User: The target is the cold shock-like protein CspA from Alphaproteobacteria.

Target sequence: MAKGEVRWFNYKKGYGFISQDGQEENDVFVHISAVKASGITKLQEGQKVEYEIKEQKNGKMAAENLKTSE

Starting nanobody: QVQLQESGGGLVQAGGSLRLSCAASGSSISDYDMGWYRQAPGKEREFVAAITREGRRPYRDSVKGRFTISRDNAKNTVYLQMNSLKPEDTAVYYCAASEDYGPDADIYWGQGTQVTVSS

The predicted pose of the binder on its target:
């Protein structure tokens, strides 16, 4: 699993970005469907998360199976 | 409405570097999430890198650490610096603009520039 912090999440648009520890200039996309499927009600900026990185059909990387520390 | 024109492609030896440029017209790139995709013969077009209006820079795993996307809003231009090139990077590279990064956004495409990496 990867670890990182929520950069931001926009609930109107239904997505956000999470940092990846050890990868200074790479951010990982996360869709609200993955947040809901992970049982998470709300992601907050700066919140620490663990997640899996999955390659989507078009080659874009997305976070799935999120777990919060709290 | 936005029009995109790529340049900077060519033939380079493995391990070499190239810098692609994407000149935009008709609209300011500051209003778009910008990105690069590539398509090798017989394969589907695949995502390479993006730079959002907010400055987030997601990369395809296989190029992470080797490619750097950037933008110069004053020149209305997006760049892709490609280092440590491999034969697997051979493809036509397309600049892309979208009004949103999400999966449902329409994408405006450039015409493409050929990158060929020889072993």

All structures and binding effects here are computed predictions, not measurements.

What does G102R do as a first step?

Expert: It ranks lower than the starting design, which remains the reference, meaning the best design so far. G102, in the binder's CDR3, only grazes target Y15. The arginine variant has no reliably predicted binding mode, so contacts cannot explain the drop.

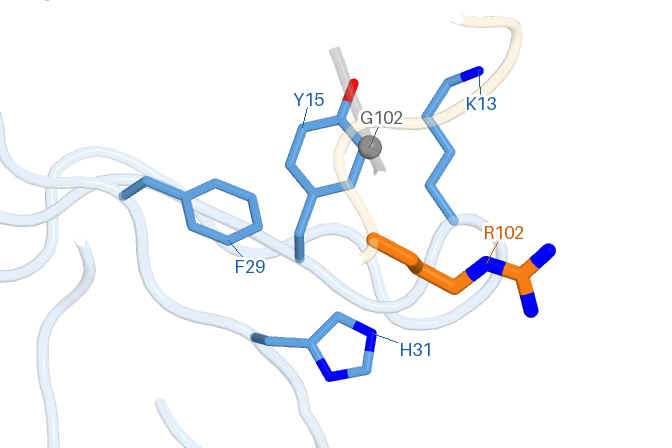
G102R is shown with target K13, Y15, F29 and H31, with the old residue in gray, the new one in orange and the target's residues in blue. Throughout, dashed lines are the polar contacts of just the one model drawn; only those that persist from model to model count as bonds in the text.

User: What about D31L, in CDR1?

Expert: The calculation disfavors it. D31 has no consistent contact with the target, and the leucine variant's placement is uncertain, so the cause is unclear.

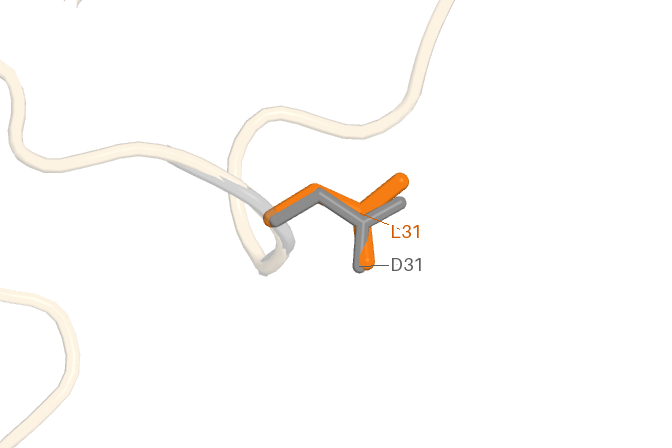
D31L is shown with no target residue near enough to draw.

User: How does G102I fare?

Expert: Its predicted effect is negative. A branched, nonpolar side chain replaces the glycine beside target Y15, but the resulting complex is too uncertain to say what it meets.

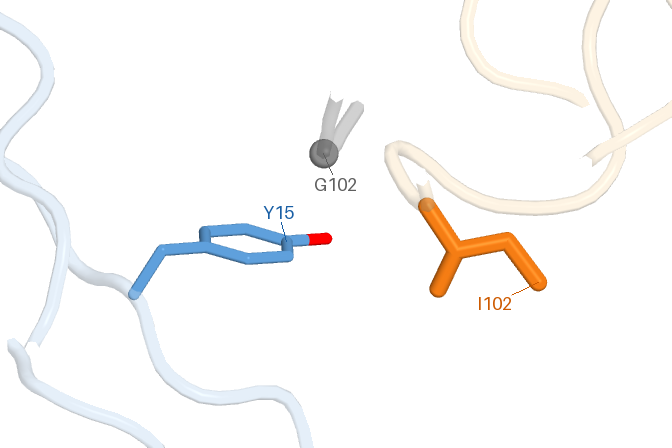
G102I is overlaid on the reference pose beside target Y15.

User: And R57H, in CDR2?

Expert: R57H ranks lower. The arginine lies against target E25 and forms a salt bridge with it. Histidine is shorter and mostly neutral, so it probably cannot keep that pairing, although there is no dependable model of the variant to check.

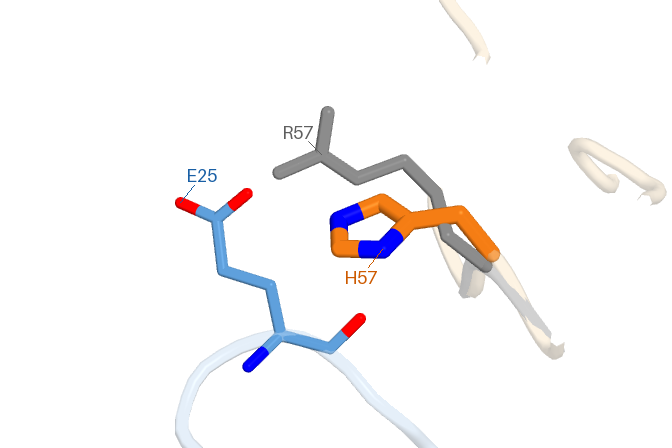
R57H is overlaid on the reference pose beside target E25.

User: What happens next door with R56L?

Expert: It ranks far higher and becomes the reference. R56 rests against target R7, W8, F17 and D27, forming a salt bridge with D27 but also bringing its positive charge close to R7. Leucine touches the same residues, and binder E54 gains a hydrogen bond to target W8. Removing the repulsion and offering the aromatic rings a nonpolar partner apparently outweighs the lost salt bridge.

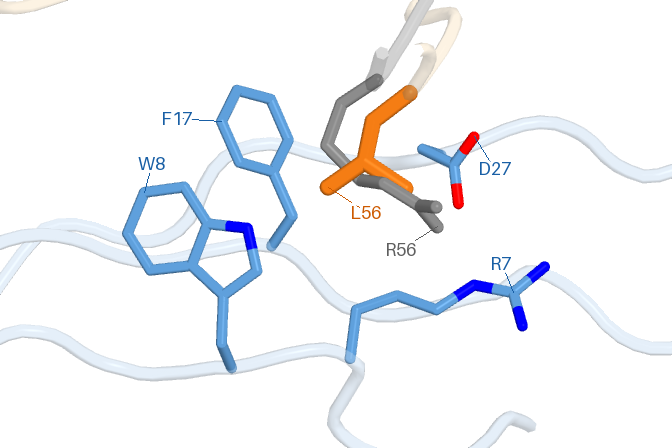
R56L is shown among target R7, W8, F17 and D27.

User: With L56 carried forward, what does T52G do?

Expert: The calculation strongly disfavors it. T52, in CDR2, sits against target F17, and glycine has no side chain to offer that ring. It may also loosen the loop, but both ideas are inferences, since the variant cannot be placed reliably.

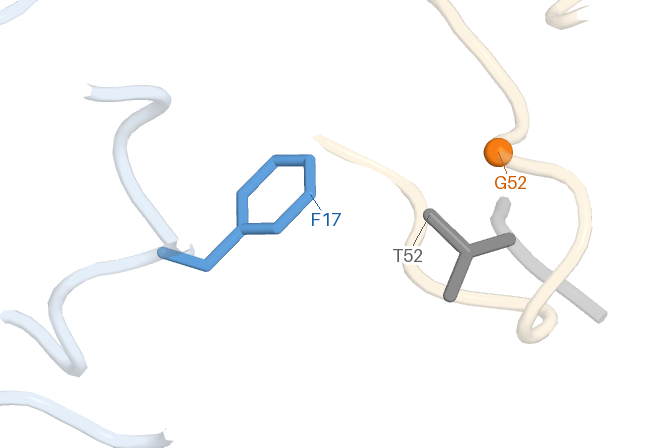
T52G is shown beside target F17.

User: What is the result for Y101F, in CDR3?

Expert: It ranks far lower. Y101 nestles among target Y15, F17, F29 and K60, and its backbone hydrogen bonds to Y15 and K60. Phenylalanine lacks only the hydroxyl, yet gives no trustworthy complex. Because those bonds come from the backbone, the contacts do not explain why the hydroxyl matters.

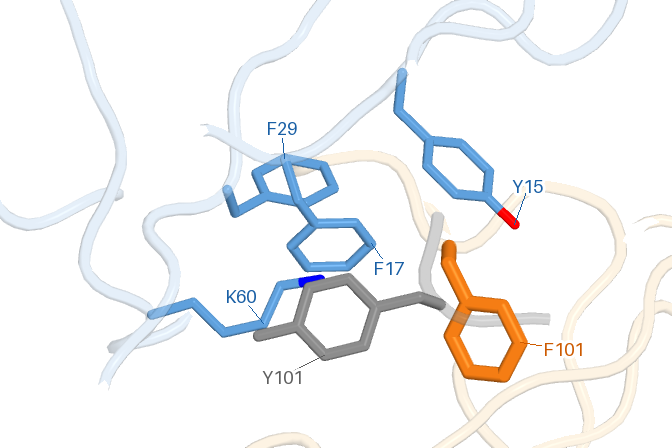
Y101F is shown with target Y15, F17, F29 and K60.

User: How does L56H compare with the reference?

Expert: It is computed to be unfavorable. Histidine still meets target W8, F17 and D27 but loses R7, and the hydrogen bond from binder E54 to W8 disappears. A flat, polar ring seems to fit this patch less well than leucine.

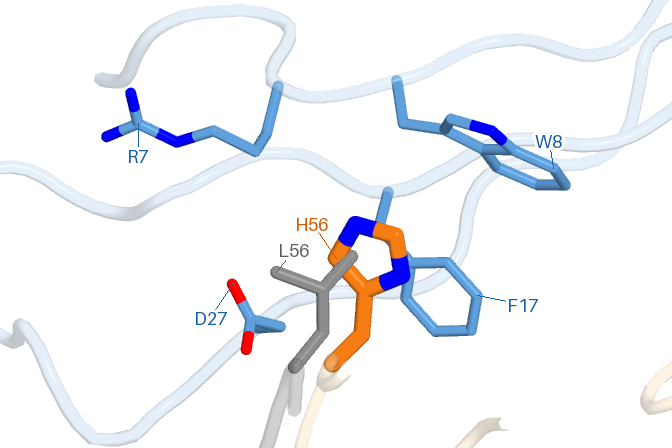
L56H is shown among target R7, W8, F17 and D27.

User: What about Y101M?

Expert: The predicted effect is strongly negative. Methionine keeps the backbone hydrogen bonds and still lies against target Y15 and F29, but no longer against F17 or K60. Hydrogen bonds from binder E54 to target W8 and binder D100 to target Y15 also go. A slim, flexible chain probably cannot cover the surface that tyrosine spans.

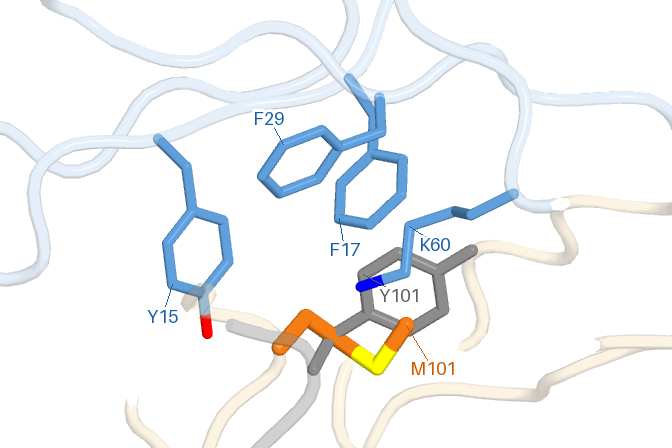
Y101M is shown with target Y15, F17, F29 and K60.

User: Further along CDR3, what does P103N do?

Expert: It ranks higher and joins R56L in the reference. Proline leans on target H31, whereas asparagine has no lasting target contact. The gains appear in its neighbors: the backbone of binder G102 hydrogen bonds to target Y15, and binder D104 forms a salt bridge with target K60. Meanwhile, binder E54 loses its bond to target W8, and binder Y101 no longer rests on Y15. Removing proline's constraint may let the loop settle differently.

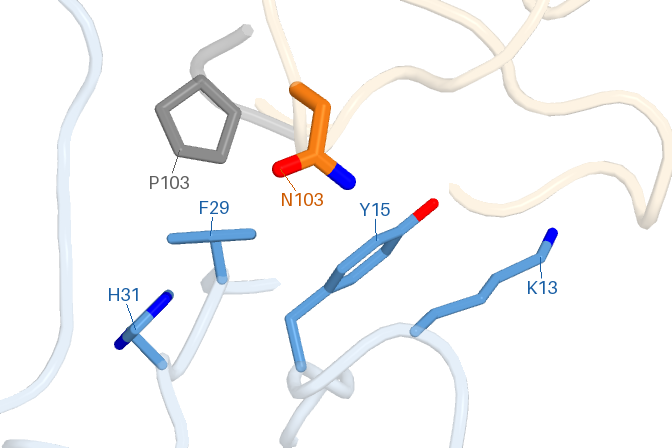
P103N is shown with target K13, Y15, F29 and H31.

User: How does Y101V do on that background?

Expert: It is strongly disfavored by the calculation. In this reference, Y101 contacts target F17, F29 and K60, with a backbone hydrogen bond to K60. Valine is likely too short to span them, though the variant's position on the target is unresolved.

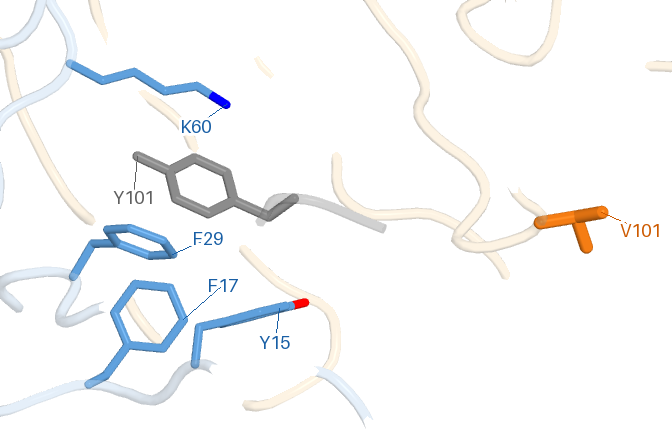
Y101V is overlaid on the reference pose with target Y15, F17, F29 and K60.

User: And the substitution L56I?

Expert: It ranks far lower. Isoleucine keeps target W8, F17 and D27 but loses R7. Nearby, binder R57 loses the backbone hydrogen bonds it makes to target D27 in the reference, and binder Y59 no longer rests against target N26. Branching closer to the backbone may suit this stretch of CDR2 poorly.

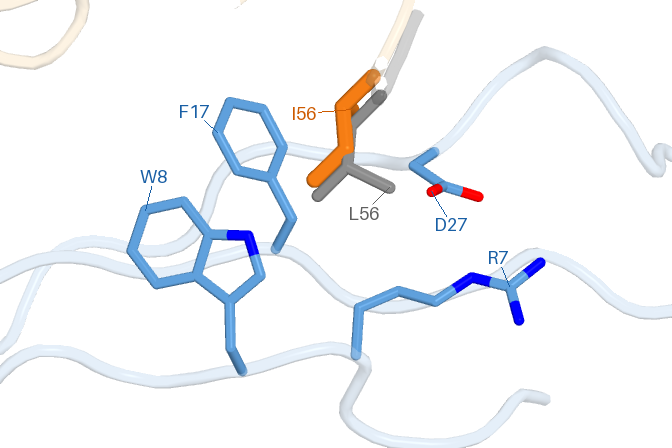
L56I is shown among target R7, W8, F17 and D27.

User: What comes of R57L?

Expert: It is computed to be very unfavorable. R57 pairs with target E25 through its side chain and holds target D27 through its backbone. The variant yields no dependable complex, but leucine cannot form a salt bridge. Together with R57H, this suggests that a long, positive side chain matters here.

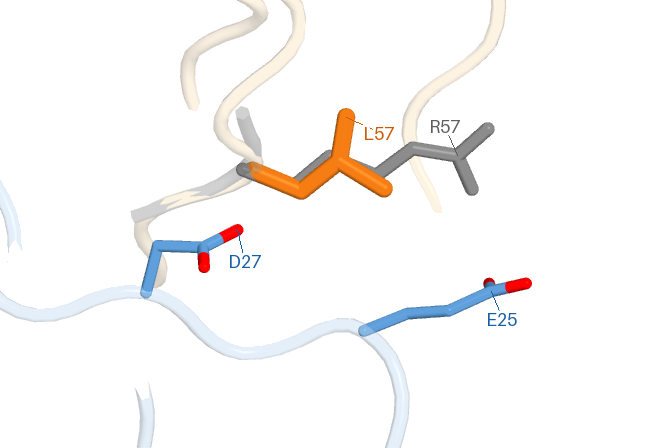
R57L is overlaid on the reference pose with target E25 and D27.

User: What does G102Y do?

Expert: The calculation favors it, and the reference now carries R56L+G102Y+P103N. Glycine offers just a backbone hydrogen bond to target Y15, while tyrosine lies against Y15, F29 and H31. Binder Y101 regains its contact with target Y15, binder N103 hydrogen bonds to the backbone of target K13, and binder R60 meets target G59. The salt bridge from binder D104 to target K60 is lost.

An added ring plausibly suits this aromatic surface. The arginine and isoleucine variants have P103 as a neighbor, however, so the comparison with them is not one of side chains alone.

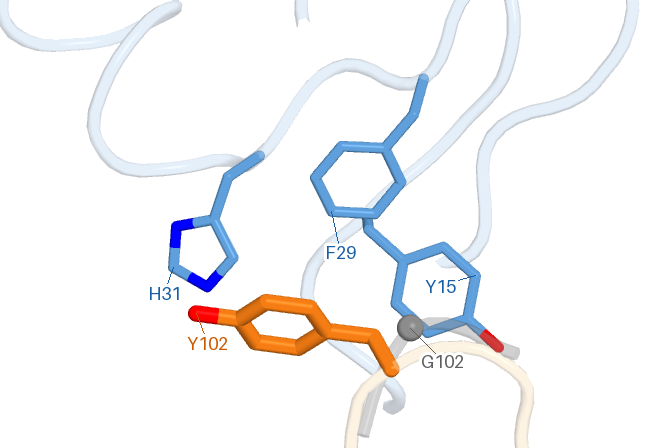
G102Y is shown with target Y15, F29 and H31.

User: What does L56I do now that Y102 is present?

Expert: Its predicted effect is again strongly negative. This time isoleucine touches target R7, W8, F17 and D27 just as leucine does, so the contacts do not account for the drop. A finer difference in shape or backbone preference may underlie both results.

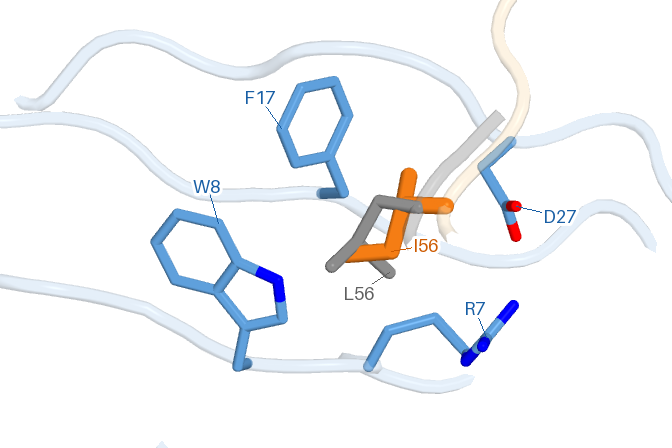
L56I is shown with target R7, W8, F17 and D27.

User: How about G55D, in CDR2?

Expert: It ranks about level with the reference, which keeps its glycine. Either residue only brushes target R7 and D27. Binder R57 loses its close packing against target E25, with no evident cost.

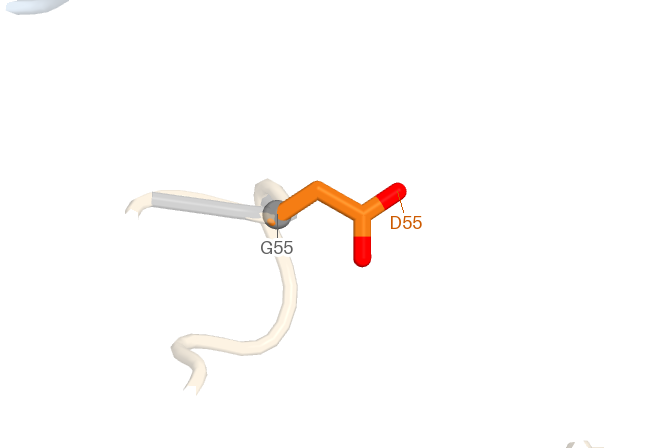
G55D is shown with no target residue drawn.

User: And R53D, in the same loop?

Expert: That ranks far lower. R53 sits near target K13, another positive charge, so reversing it might be expected to help. Instead, the variant has no well-defined place on the target. The contacts offer no explanation, but the step shows that nearby like charges are not always worth removing.

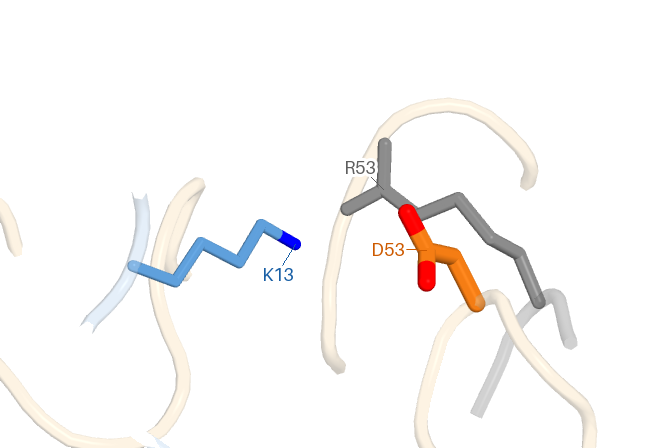
R53D is shown beside target K13.

User: What is the effect of L56F?

Expert: It is computed to be unfavorable. Like leucine, phenylalanine reaches target R7, W8, F17 and D27. Elsewhere, binder K64 loses its hydrogen bond to target Q20, and binder Y101 stops resting on target Y15. The larger ring may shift how the nanobody sits.

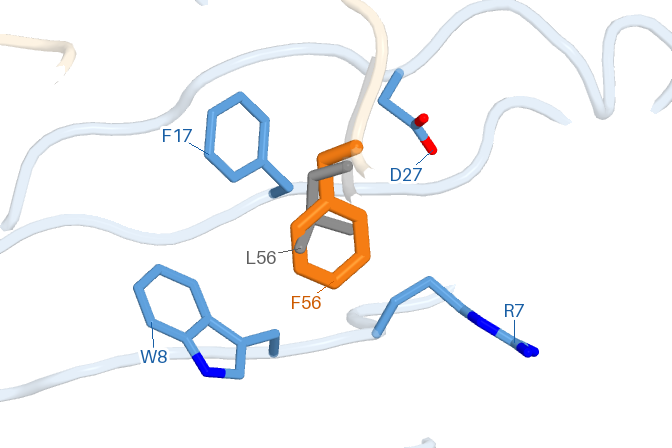
L56F is shown among target R7, W8, F17 and D27.

User: How does Y101M fare in the current reference?

Expert: It ranks lower. Of tyrosine's contacts with target Y15, F17, F29 and K60, methionine retains only the backbone hydrogen bond to K60. Binder Y102 leaves target H31 and picks up F17 and K60. That partial cover may be why the penalty is smaller than for the earlier Y101M.

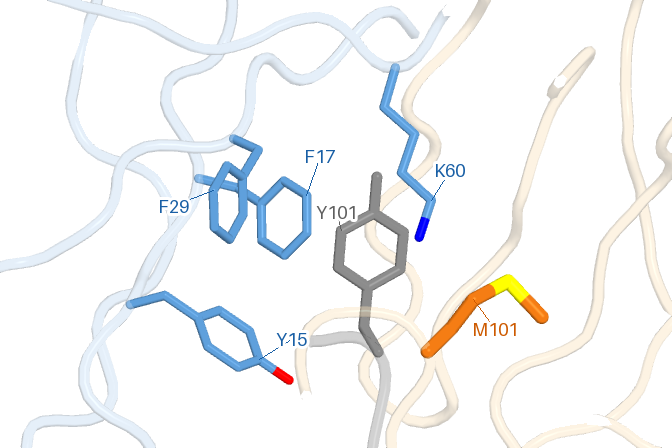
Y101M is shown among target Y15, F17, F29 and K60.

User: Which design is best overall?

Expert: R56L+G102Y+P103N, which ranks far higher than the start and has a confidently predicted interface.

Final sequence: QVQLQESGGGLVQAGGSLRLSCAASGSSISDYDMGWYRQAPGKEREFVAAITREGLRPYRDSVKGRFTISRDNAKNTVYLQMNSLKPEDTAVYYCAASEDYYNDADIYWGQGTQVTVSS

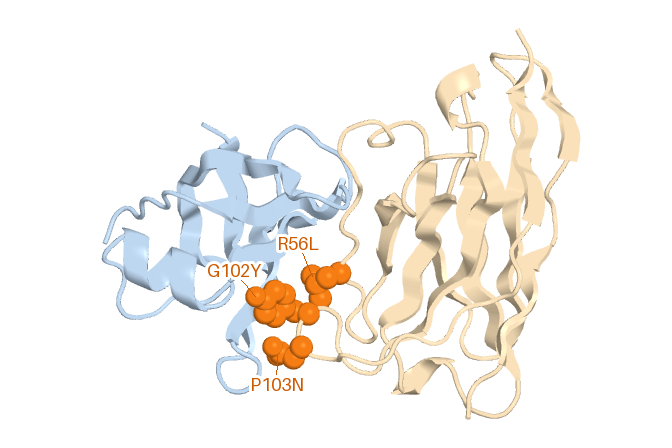
The whole final complex is shown with the target in pale blue, the binder in pale orange and the side chains from R56L+G102Y+P103N as orange spheres.

User: What does this target want from a binder?

Expert: The predictions favor covering its exposed aromatic residues. In CDR2, that means leucine at 56 against target W8 and F17, with binder T52 and P58 also on F17. In CDR3, it means tyrosines at 101 and 102 across target Y15, F17, F29, H31 and K60, with asparagine preferred to proline at 103.

Polar contacts surround this core in the model. Binder R57 pairs with target E25 and bonds through its backbone to target D27, while binder D100 engages target K13 and Y15. The framework adds F47 against target N58, G59 and K60, R60 paired with target E55, and K64 bonded to target Q20. No substitution tests P58, D100 or these framework positions.

The predictions argue against arginine, histidine, isoleucine or phenylalanine at binder position 56, and against phenylalanine, methionine or valine at 101, so even conservative swaps are costly at these sites. They also disfavor T52G, R53D, D31L and histidine or leucine at 57, as well as arginine or isoleucine at 102, at least while proline occupies 103.